# Side-chain swaps in a minibinder against a bacterial cupin

The target is a bacterial Cupin 2 conserved barrel domain protein.

Target sequence: MELLTSDHFVRLANPGVESWQLLSPHNSASTRLTITRVVLAPGAEQPRHVHAASEQVWVAVAGQGTLLLADGALAGFAAGQVARFADGEVHGLRNTCAEPFVYLSVTSPPLDFSDAYRERA

Starting binder sequence: SETEEQRRERIRRAVRRIRRYFRSMSSEEKEEALSRLSRRDRRRARRLFEELEEVPEDDDEEYFRLAAILHRILFARYP

A model of the two together, with the target as the first chain:
Amino acid sequence: MELLTSDHFVRLANPGVESWQLLSPHNSASTRLTITRVVLAPGAEQPRHVHAASEQVWVAVAGQGTLLLADGALAGFAAGQVARFADGEVHGLRNTCAEPFVYLSVTSPPLDFSDAYRERA
Amino acid sequence: SETEEQRRERIRRAVRRIRRYFRSMSSEEKEEALSRLSRRDRRRARRLFEELEEVPEDDDEEYFRLAAILHRILFARYP
């Protein structure tokens, strides 16, 4: 059993998007998952992207926003909802509201997002 | 655990989505995605885009392998 606290979390930052890698193979004995808490500031966007080799699940915790999907499709995404993206499924997110949007991202198989951020610290 | 048949089917579906995604990207959209990268990573990503175009339509495994590398470069910052 592992209990991780803020001392174990890895902070990741982009303009308008602050993230904490809560659990991954990098900071734990886990081999199956990465969990990230993501905060989008008002007006911030994660552009449309894919993860080729991982399923990803977003659990909306606070606020509301707009999913950016394949072929220009849009959908609402708000606290209390769960979105699942299969391997290679297009996903992005825009916060069009005045409050922060917070979600948990669960990635399986795991990805170590901190590698990309270490080069850009 | 996942069987080999289940794995092949998952990869086939993923490759179908990924090919559609990349074929739908305009030159402007590709350049915008590349502009967010370091110079080194931008060169690597351009080469991978070219390599993906050369993969035969029926070679899902090779396409998936290259696409996974490219997506880690392009989208490593989007958890």
């Amino acid at each position: 059993m592992e209990l991780l606290t803020s001392d174990h979390f890895v902070r990741l930052a982009n303009p308008g998007v602050e993230s904490w890698q809560l659990l991954s193979p990098h900071n734990s004995a886990s081999t199956r998952l990465t969990i990230t808490r993501v905060v989008l500031a008002p007006g911030a966007e994660q552009p449309r992207h894919v993860h080729a080799a991982s399923e990803q699940v977003w659990v909306a915790v606070a606020g509301q926003g707009t999913l950016l999907l394949a072929d220009g499709a849009l959908a609402g995404f708000a606290a209390g909802q769960v979105a699942r993206f299969a391997d290679g499924e297009v996903h992005g997110l825009r916060n069009t509201c005045a409050e922060p949007f917070v979600y948990l991202s669960v990635t399986s198989p795991p990805l170590d997002f901190s590698d990309a951020y270490r080069e850009r610290a | 655990s996942e069987t080999e048949e289940q794995r092949r089917e998952r990869i086939r579906r993923a490759v179908r989505r990924i090919r559609r995604y990349f074929r739908s990207m305009s030159s402007e959209e590709k350049e915008e995605a590349l502009s967010r990268l370091s110079r080194r990573d931008r060169r690597r990503a351009r080469r991978l885009f070219e390599e993906l175009e050369e993969v035969p339509e029926d070679d899902d495994e090779e396409y998936f392998r290259l696409a996974a590398i490219l997506h880690r470069i392009l989208f490593a910052r989007y958890p």

All structures and effects on binding described here are computed by a model rather than measured.

## Trial 1: I18Y, S38Y and A68V

Making the swaps I18Y, S38Y and A68V in the starting binder lowers predicted affinity. Originally, I18 rests against target A52 and G88, A68 grazes target A52 and A53, and S38 makes no lasting contact. The variant cannot be placed reliably on the target, so its contacts are unknown. Tyrosine may be too bulky at position 18, but no swap is tested alone. The starting design remains the current lead.

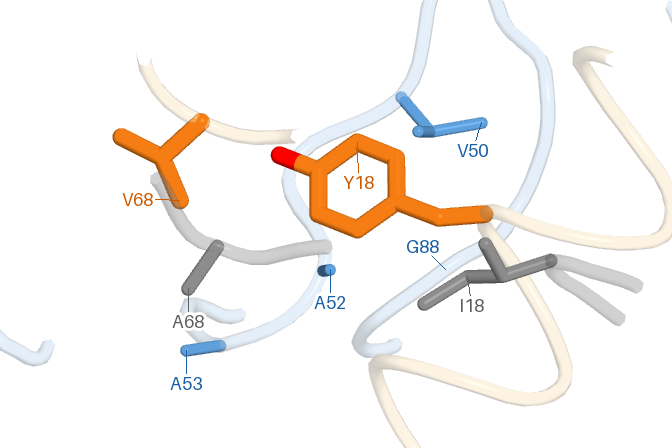
I18Y and A68V near target V50, A52, A53 and G88, with old side chains in gray, new ones in orange and target residues in blue. These views use one predicted model apiece and draw its polar contacts as dashes; the text counts only contacts that most of the models share.

## Trial 2: A14N, L37W and F75S

Together, A14N, L37W and F75S are predicted to impair binding. In the current lead, A14 touches target D87, F75 lies against target H49 and V50, and L37 has no regular partner. The new binding mode is uncertain. Losing the aromatic ring or crowding target D87 could each be costly, and all three swaps are dropped.

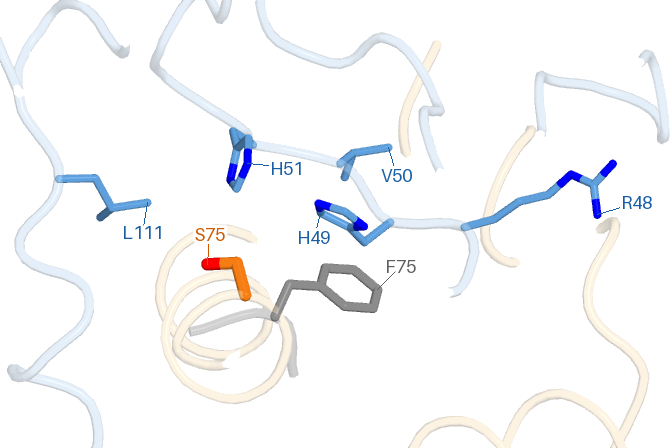
F75S beside target R48, H49, V50, H51 and L111.

## Trial 3: P79Q

P79Q, at the binder's C-terminus, is predicted to improve binding. Proline sits against target T36, V38 and F113. Glutamine keeps those contacts and adds hydrogen bonds to T36 and S105 on the target's strands, while its backbone bonds to target H49, H51, Q56 and H91.

A flexible residue with an amide probably satisfies this polar pocket better than a rigid proline ring can. Binder Y21 loses its hydrogen bond to the backbone of target R48, and binder Y78 leaves target Q46, but the gains appear to outweigh this. P79Q is carried forward.

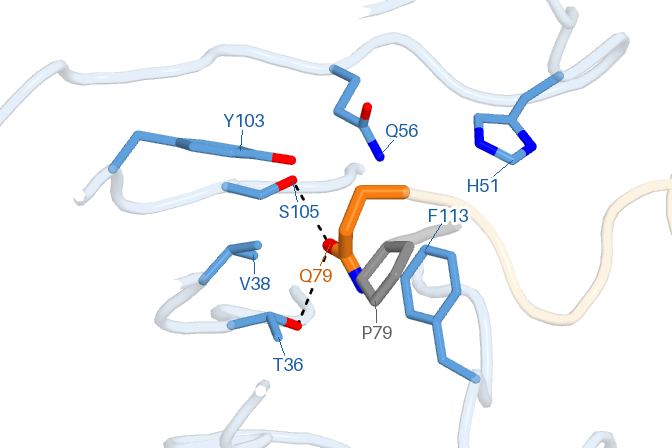
P79Q among target T36, V38, H51, Q56, S105 and F113.

## Trial 4: I18R, F75Y and Y78S

With I18R, F75Y and Y78S, predicted affinity is far lower. No dependable pose emerges, leaving only the old contacts as clues. Serine removes the ring that Y78 lays against target P47 and H49, arginine brings bulk and charge next to target A52 and G88, and tyrosine adds a hydroxyl near target H49 and V50. Any of these might contribute, and none is kept.

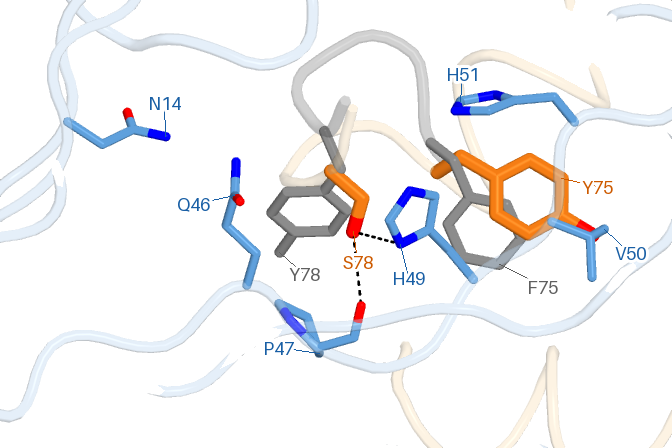
Y78S and F75Y with target Q46, P47, H49, V50 and H51.

## Trial 5: F64H

The swap F64H, in the binder's fourth helix, is predicted to be advantageous. Both rings contact target A52 and A53, but histidine also forms a hydrogen bond to the backbone of that A52. Even a loop of alanines offers polar backbone groups, which may explain why a ring with nitrogen atoms suits it. Although the backbone of binder Q79 loses its bond to target Q56, F64H joins P79Q in the current lead.

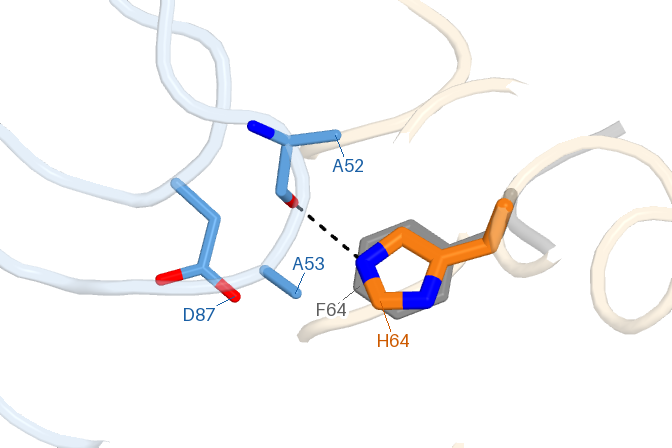
F64H next to target A52, A53 and D87.

## Trial 6: R20K

R20K, in the first helix, leaves predicted affinity about the same. Lysine forms a salt bridge with target D71 just as arginine does, so either positive side chain seems to serve. Binder R77 gains contacts with target N14 and Y117 without clear benefit, and the current lead keeps R20.

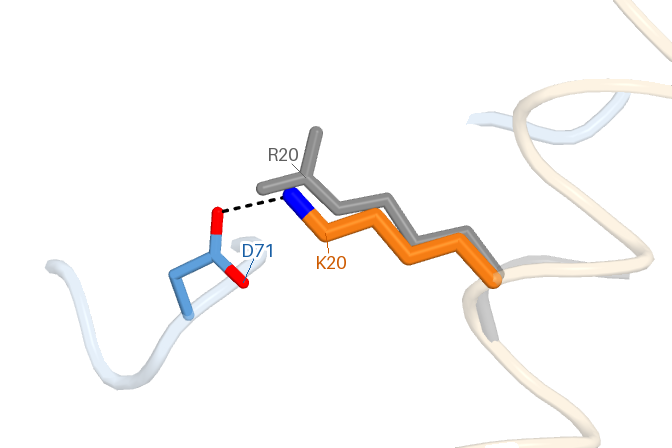
R20K opposite target D71.

## Trial 7: R44E, F75S and Q79P

The combination of R44E, F75S and Q79P is predicted to be damaging. Returning to proline gives up the hydrogen bonds in the target's pocket, undoing a favorable swap. S75 bonds to the backbone of target V50 but lacks the ring that covered target H49 and V50, and binder H71 loses its bond to the backbone of target A52. Position 44 makes no sustained contact in either form, so the two loop swaps are the likelier causes. The set is discarded.

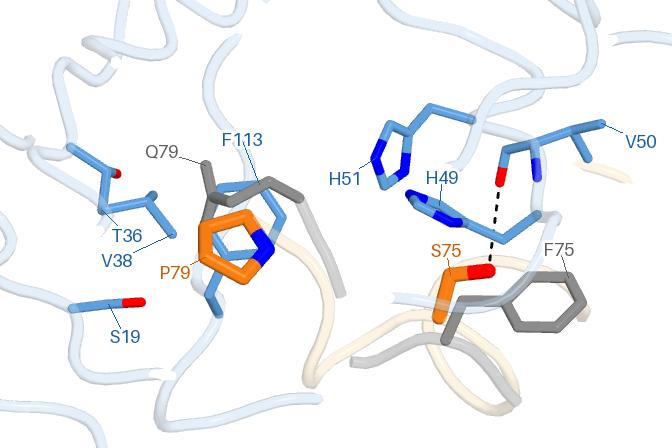
Q79P and F75S with target T36, V38, H49, V50, H51 and F113.

## Trial 8: R44E

On its own, R44E is predicted to be tolerated, with little change in binding. This third-helix position has no stable target partner with either charge, although binder R77 picks up contacts with target N14 and Y117. The result supports attributing the previous loss to the other swaps. The current lead is unchanged.

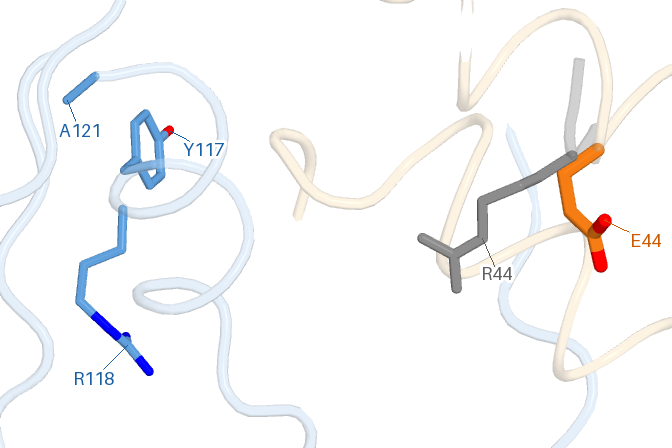
R44E with target Y117, R118 and A121.

## Trial 9: R44M

Predicted affinity hardly moves with R44M. Methionine also fails to engage the target, and the only gain is a contact between binder R77 and target Y117. Positive, negative and nonpolar side chains all fare alike here, and R44 stays.

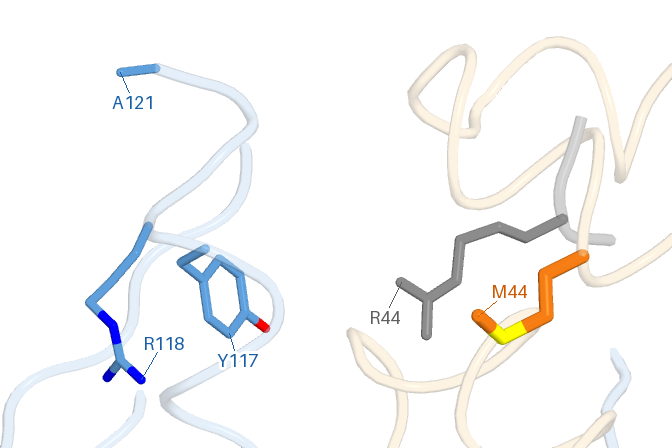
R44M with target Y117, R118 and A121.

## Trial 10: A14N

The single binder swap A14N is predicted to impair binding severely. Alanine's methyl group fits against target D87, whereas the asparagine variant has no trustworthy pose. The first helix probably approaches this target loop too closely to admit a larger, polar group. The swap is rejected, and it could by itself account for the loss in trial 2.

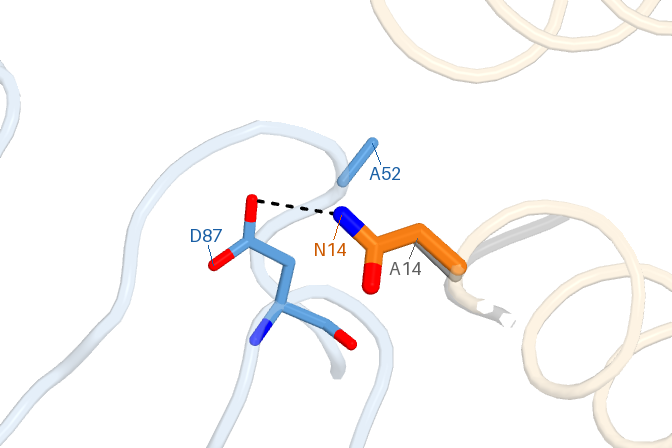
A14N near target A52 and D87.

## Trial 11: R20G, A68M and F75Q

Predicted affinity is lower after R20G, A68M and F75Q. Glycine removes the salt bridge to target D71, M68 reaches target A53, and Q75 abandons target H49 and V50 for a hydrogen bond to target D115.

The binder's tail also rearranges. A76 bonds to the backbone of target A116, and Q79 trades contacts with target T36, H49 and H91 for bonds to target S19 and Q56. New hydrogen bonds apparently need not repay lost contacts, though the cost cannot be assigned to one swap. None is retained.

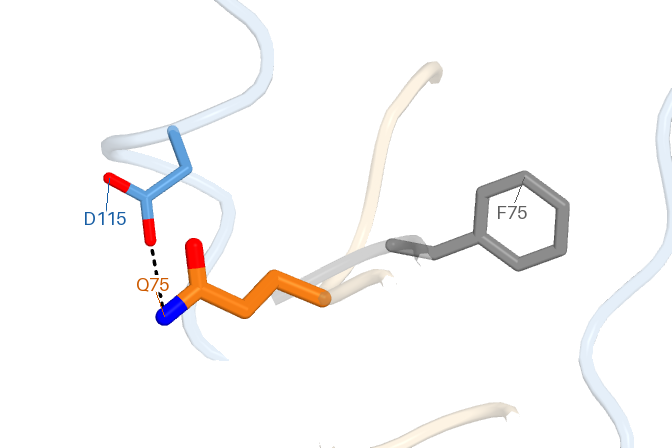
F75Q near target D115, with the old binder laid onto the new pose.

## Trial 12: L48V, R77Y and Y78I

L48V, R77Y and Y78I are jointly predicted to impair binding. The swapped positions explain little: residue 48 still has no firm contact, Y77 keeps its backbone bond to target N14, and I78 still meets target P47 and H49. Nearby, however, binder F75 loses target V50, and binder Q79 loses target V38 and its bond to target H49. The swaps may therefore alter how the tail is seated. The current lead stands.

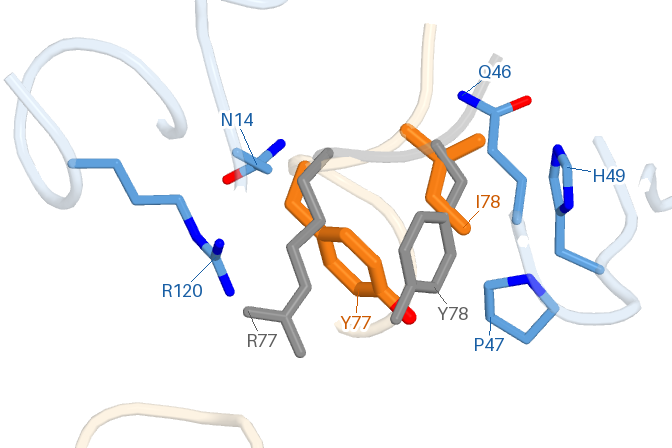
Y78I and R77Y with target N14, Q46, P47, H49 and R120.

## Trial 13: A14D, F75T and R77H

Introducing A14D, F75T and R77H is predicted to be highly damaging. The variant's placement is too uncertain to describe. Aspartate would put a negative charge beside target D87, at a position already sensitive to asparagine. Threonine removes the ring facing target H49 and V50, while histidine replaces a residue whose backbone bonds to target N14. A14D is a plausible but unisolated cause, and all three are dropped.

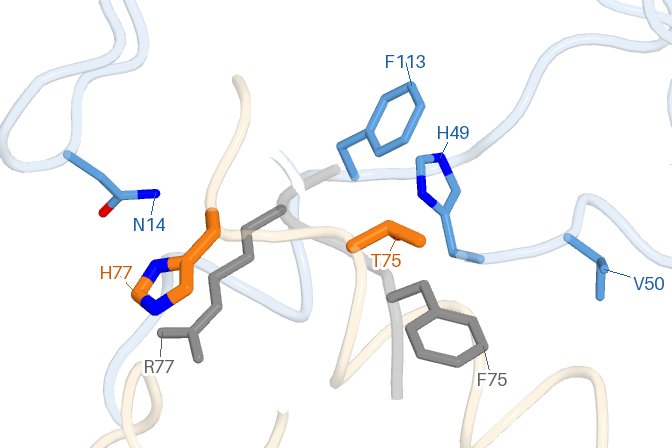
F75T and R77H with target N14, H49, V50 and F113.

## Trial 14: R8K, A68V and H71T

With R8K, A68V and H71T, predicted affinity is far higher. V68 settles against target A52, which alanine only brushed. T71 keeps contact with target V50 while giving up histidine's packing and hydrogen bond at target A52, and position 8 has no consistent partner before or after. Hydrogen bonds also return between binder Y21 and target R48, and between binder Q79 and target Q56.

The two compact, branched side chains may fit the fourth helix more snugly against the target loop, but no swap can be credited individually. A68V also appeared in trial 1, a reminder that a group's outcome need not describe each member. All three enter the current lead.

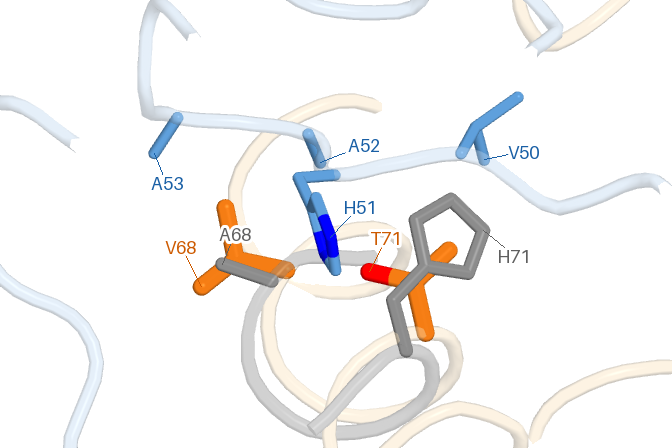
H71T and A68V beside target V50, H51, A52 and A53.

## Trial 15: I18V

I18V is predicted to be roughly neutral for binding. The shorter valine still meets target A52 but no longer reaches target G88. Binder T71 loses target V50, while binder V68 gains target A53 and binder R77 gains target A116. These shifts may offset one another, and I18 is retained.

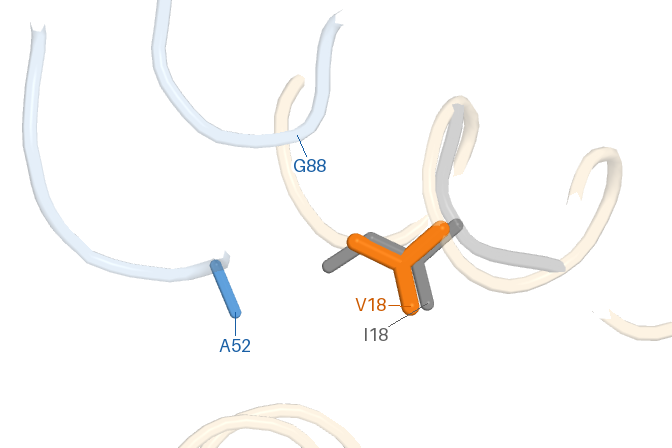
I18V next to target A52 and G88.

## Trial 16: R10L

After R10L, predicted affinity is essentially unchanged. Leucine preserves arginine's packing against target D87 but cannot form its salt bridge. That charge pair seems to add little, as is common where water competes for both partners. The current lead keeps R10.

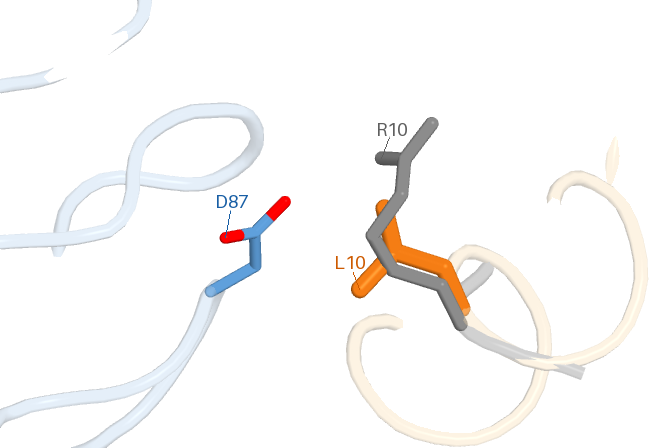
R10L beside target D87.

## Trial 17: V15A, I18V and E51L

The set V15A, I18V and E51L is predicted to be tolerated, without a clear gain. Binder positions 15 and 51 make no persistent target contact, and V18 touches target V50 and A52 instead of A52 and G88. Binder V68 gains target A53, while binder R77 loses its backbone bond to target N14. Valine again looks like an adequate substitute at position 18, but the set is not adopted.

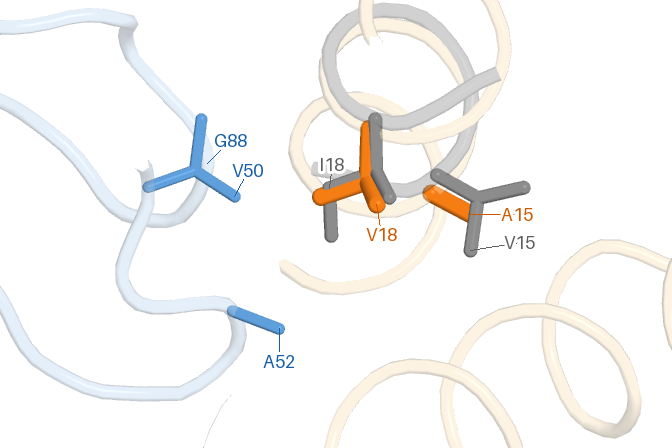
I18V and V15A with target V50, A52 and G88.

## The resulting design: R8K, F64H, A68V, H71T and P79Q

The best design comes from trial 14. Its predicted affinity is far higher than that of the starting binder, and its interface is modelled with confidence.

Final binder sequence: SETEEQRKERIRRAVRRIRRYFRSMSSEEKEEALSRLSRRDRRRARRLFEELEEVPEDDDEEYHRLAVILTRILFARYQ

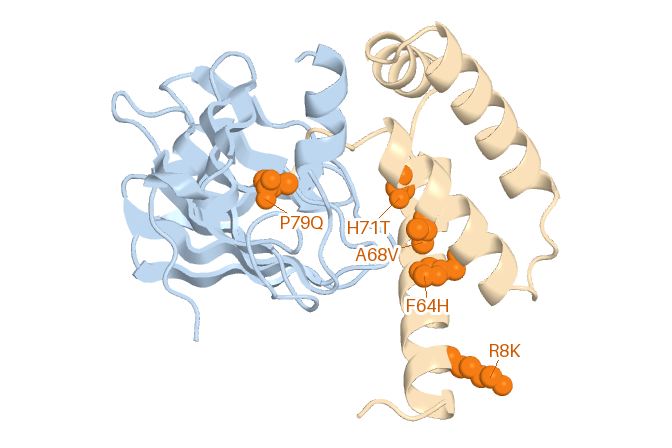
The whole final complex, with the target in pale blue, the binder in pale orange and side chains that differ from the start as orange spheres.

## What this target wants from a binder

The predictions favor a C-terminal tail ending in glutamine at position 79, whose side chain bonds to target T36 and S105 and whose backbone engages target H49, H51, Q56 and H91. Aromatic F75 and Y78 cover target P47, H49 and V50. Every variant replacing either ring has lower predicted affinity, although each carries other swaps too.

On the binder's fourth helix, histidine is favored at position 64, where it bonds to the backbone of target A52. Compact V68 and T71, introduced together with K8, appear to suit target A52 and V50.

On the first helix, the predictions favor a small alanine at position 14, isoleucine or valine at 18, and either arginine or lysine at 20, facing target D71. Binder R17 and Y21 bond to the target's backbone but remain untested. Position 44 accepts varied chemistry, and position 10 can do without its charge.

The changes to avoid are a larger polar residue at position 14 and proline at 79. With less certainty, the predictions also disfavor bulky residues at position 18 and the loss of the tail's aromatic rings.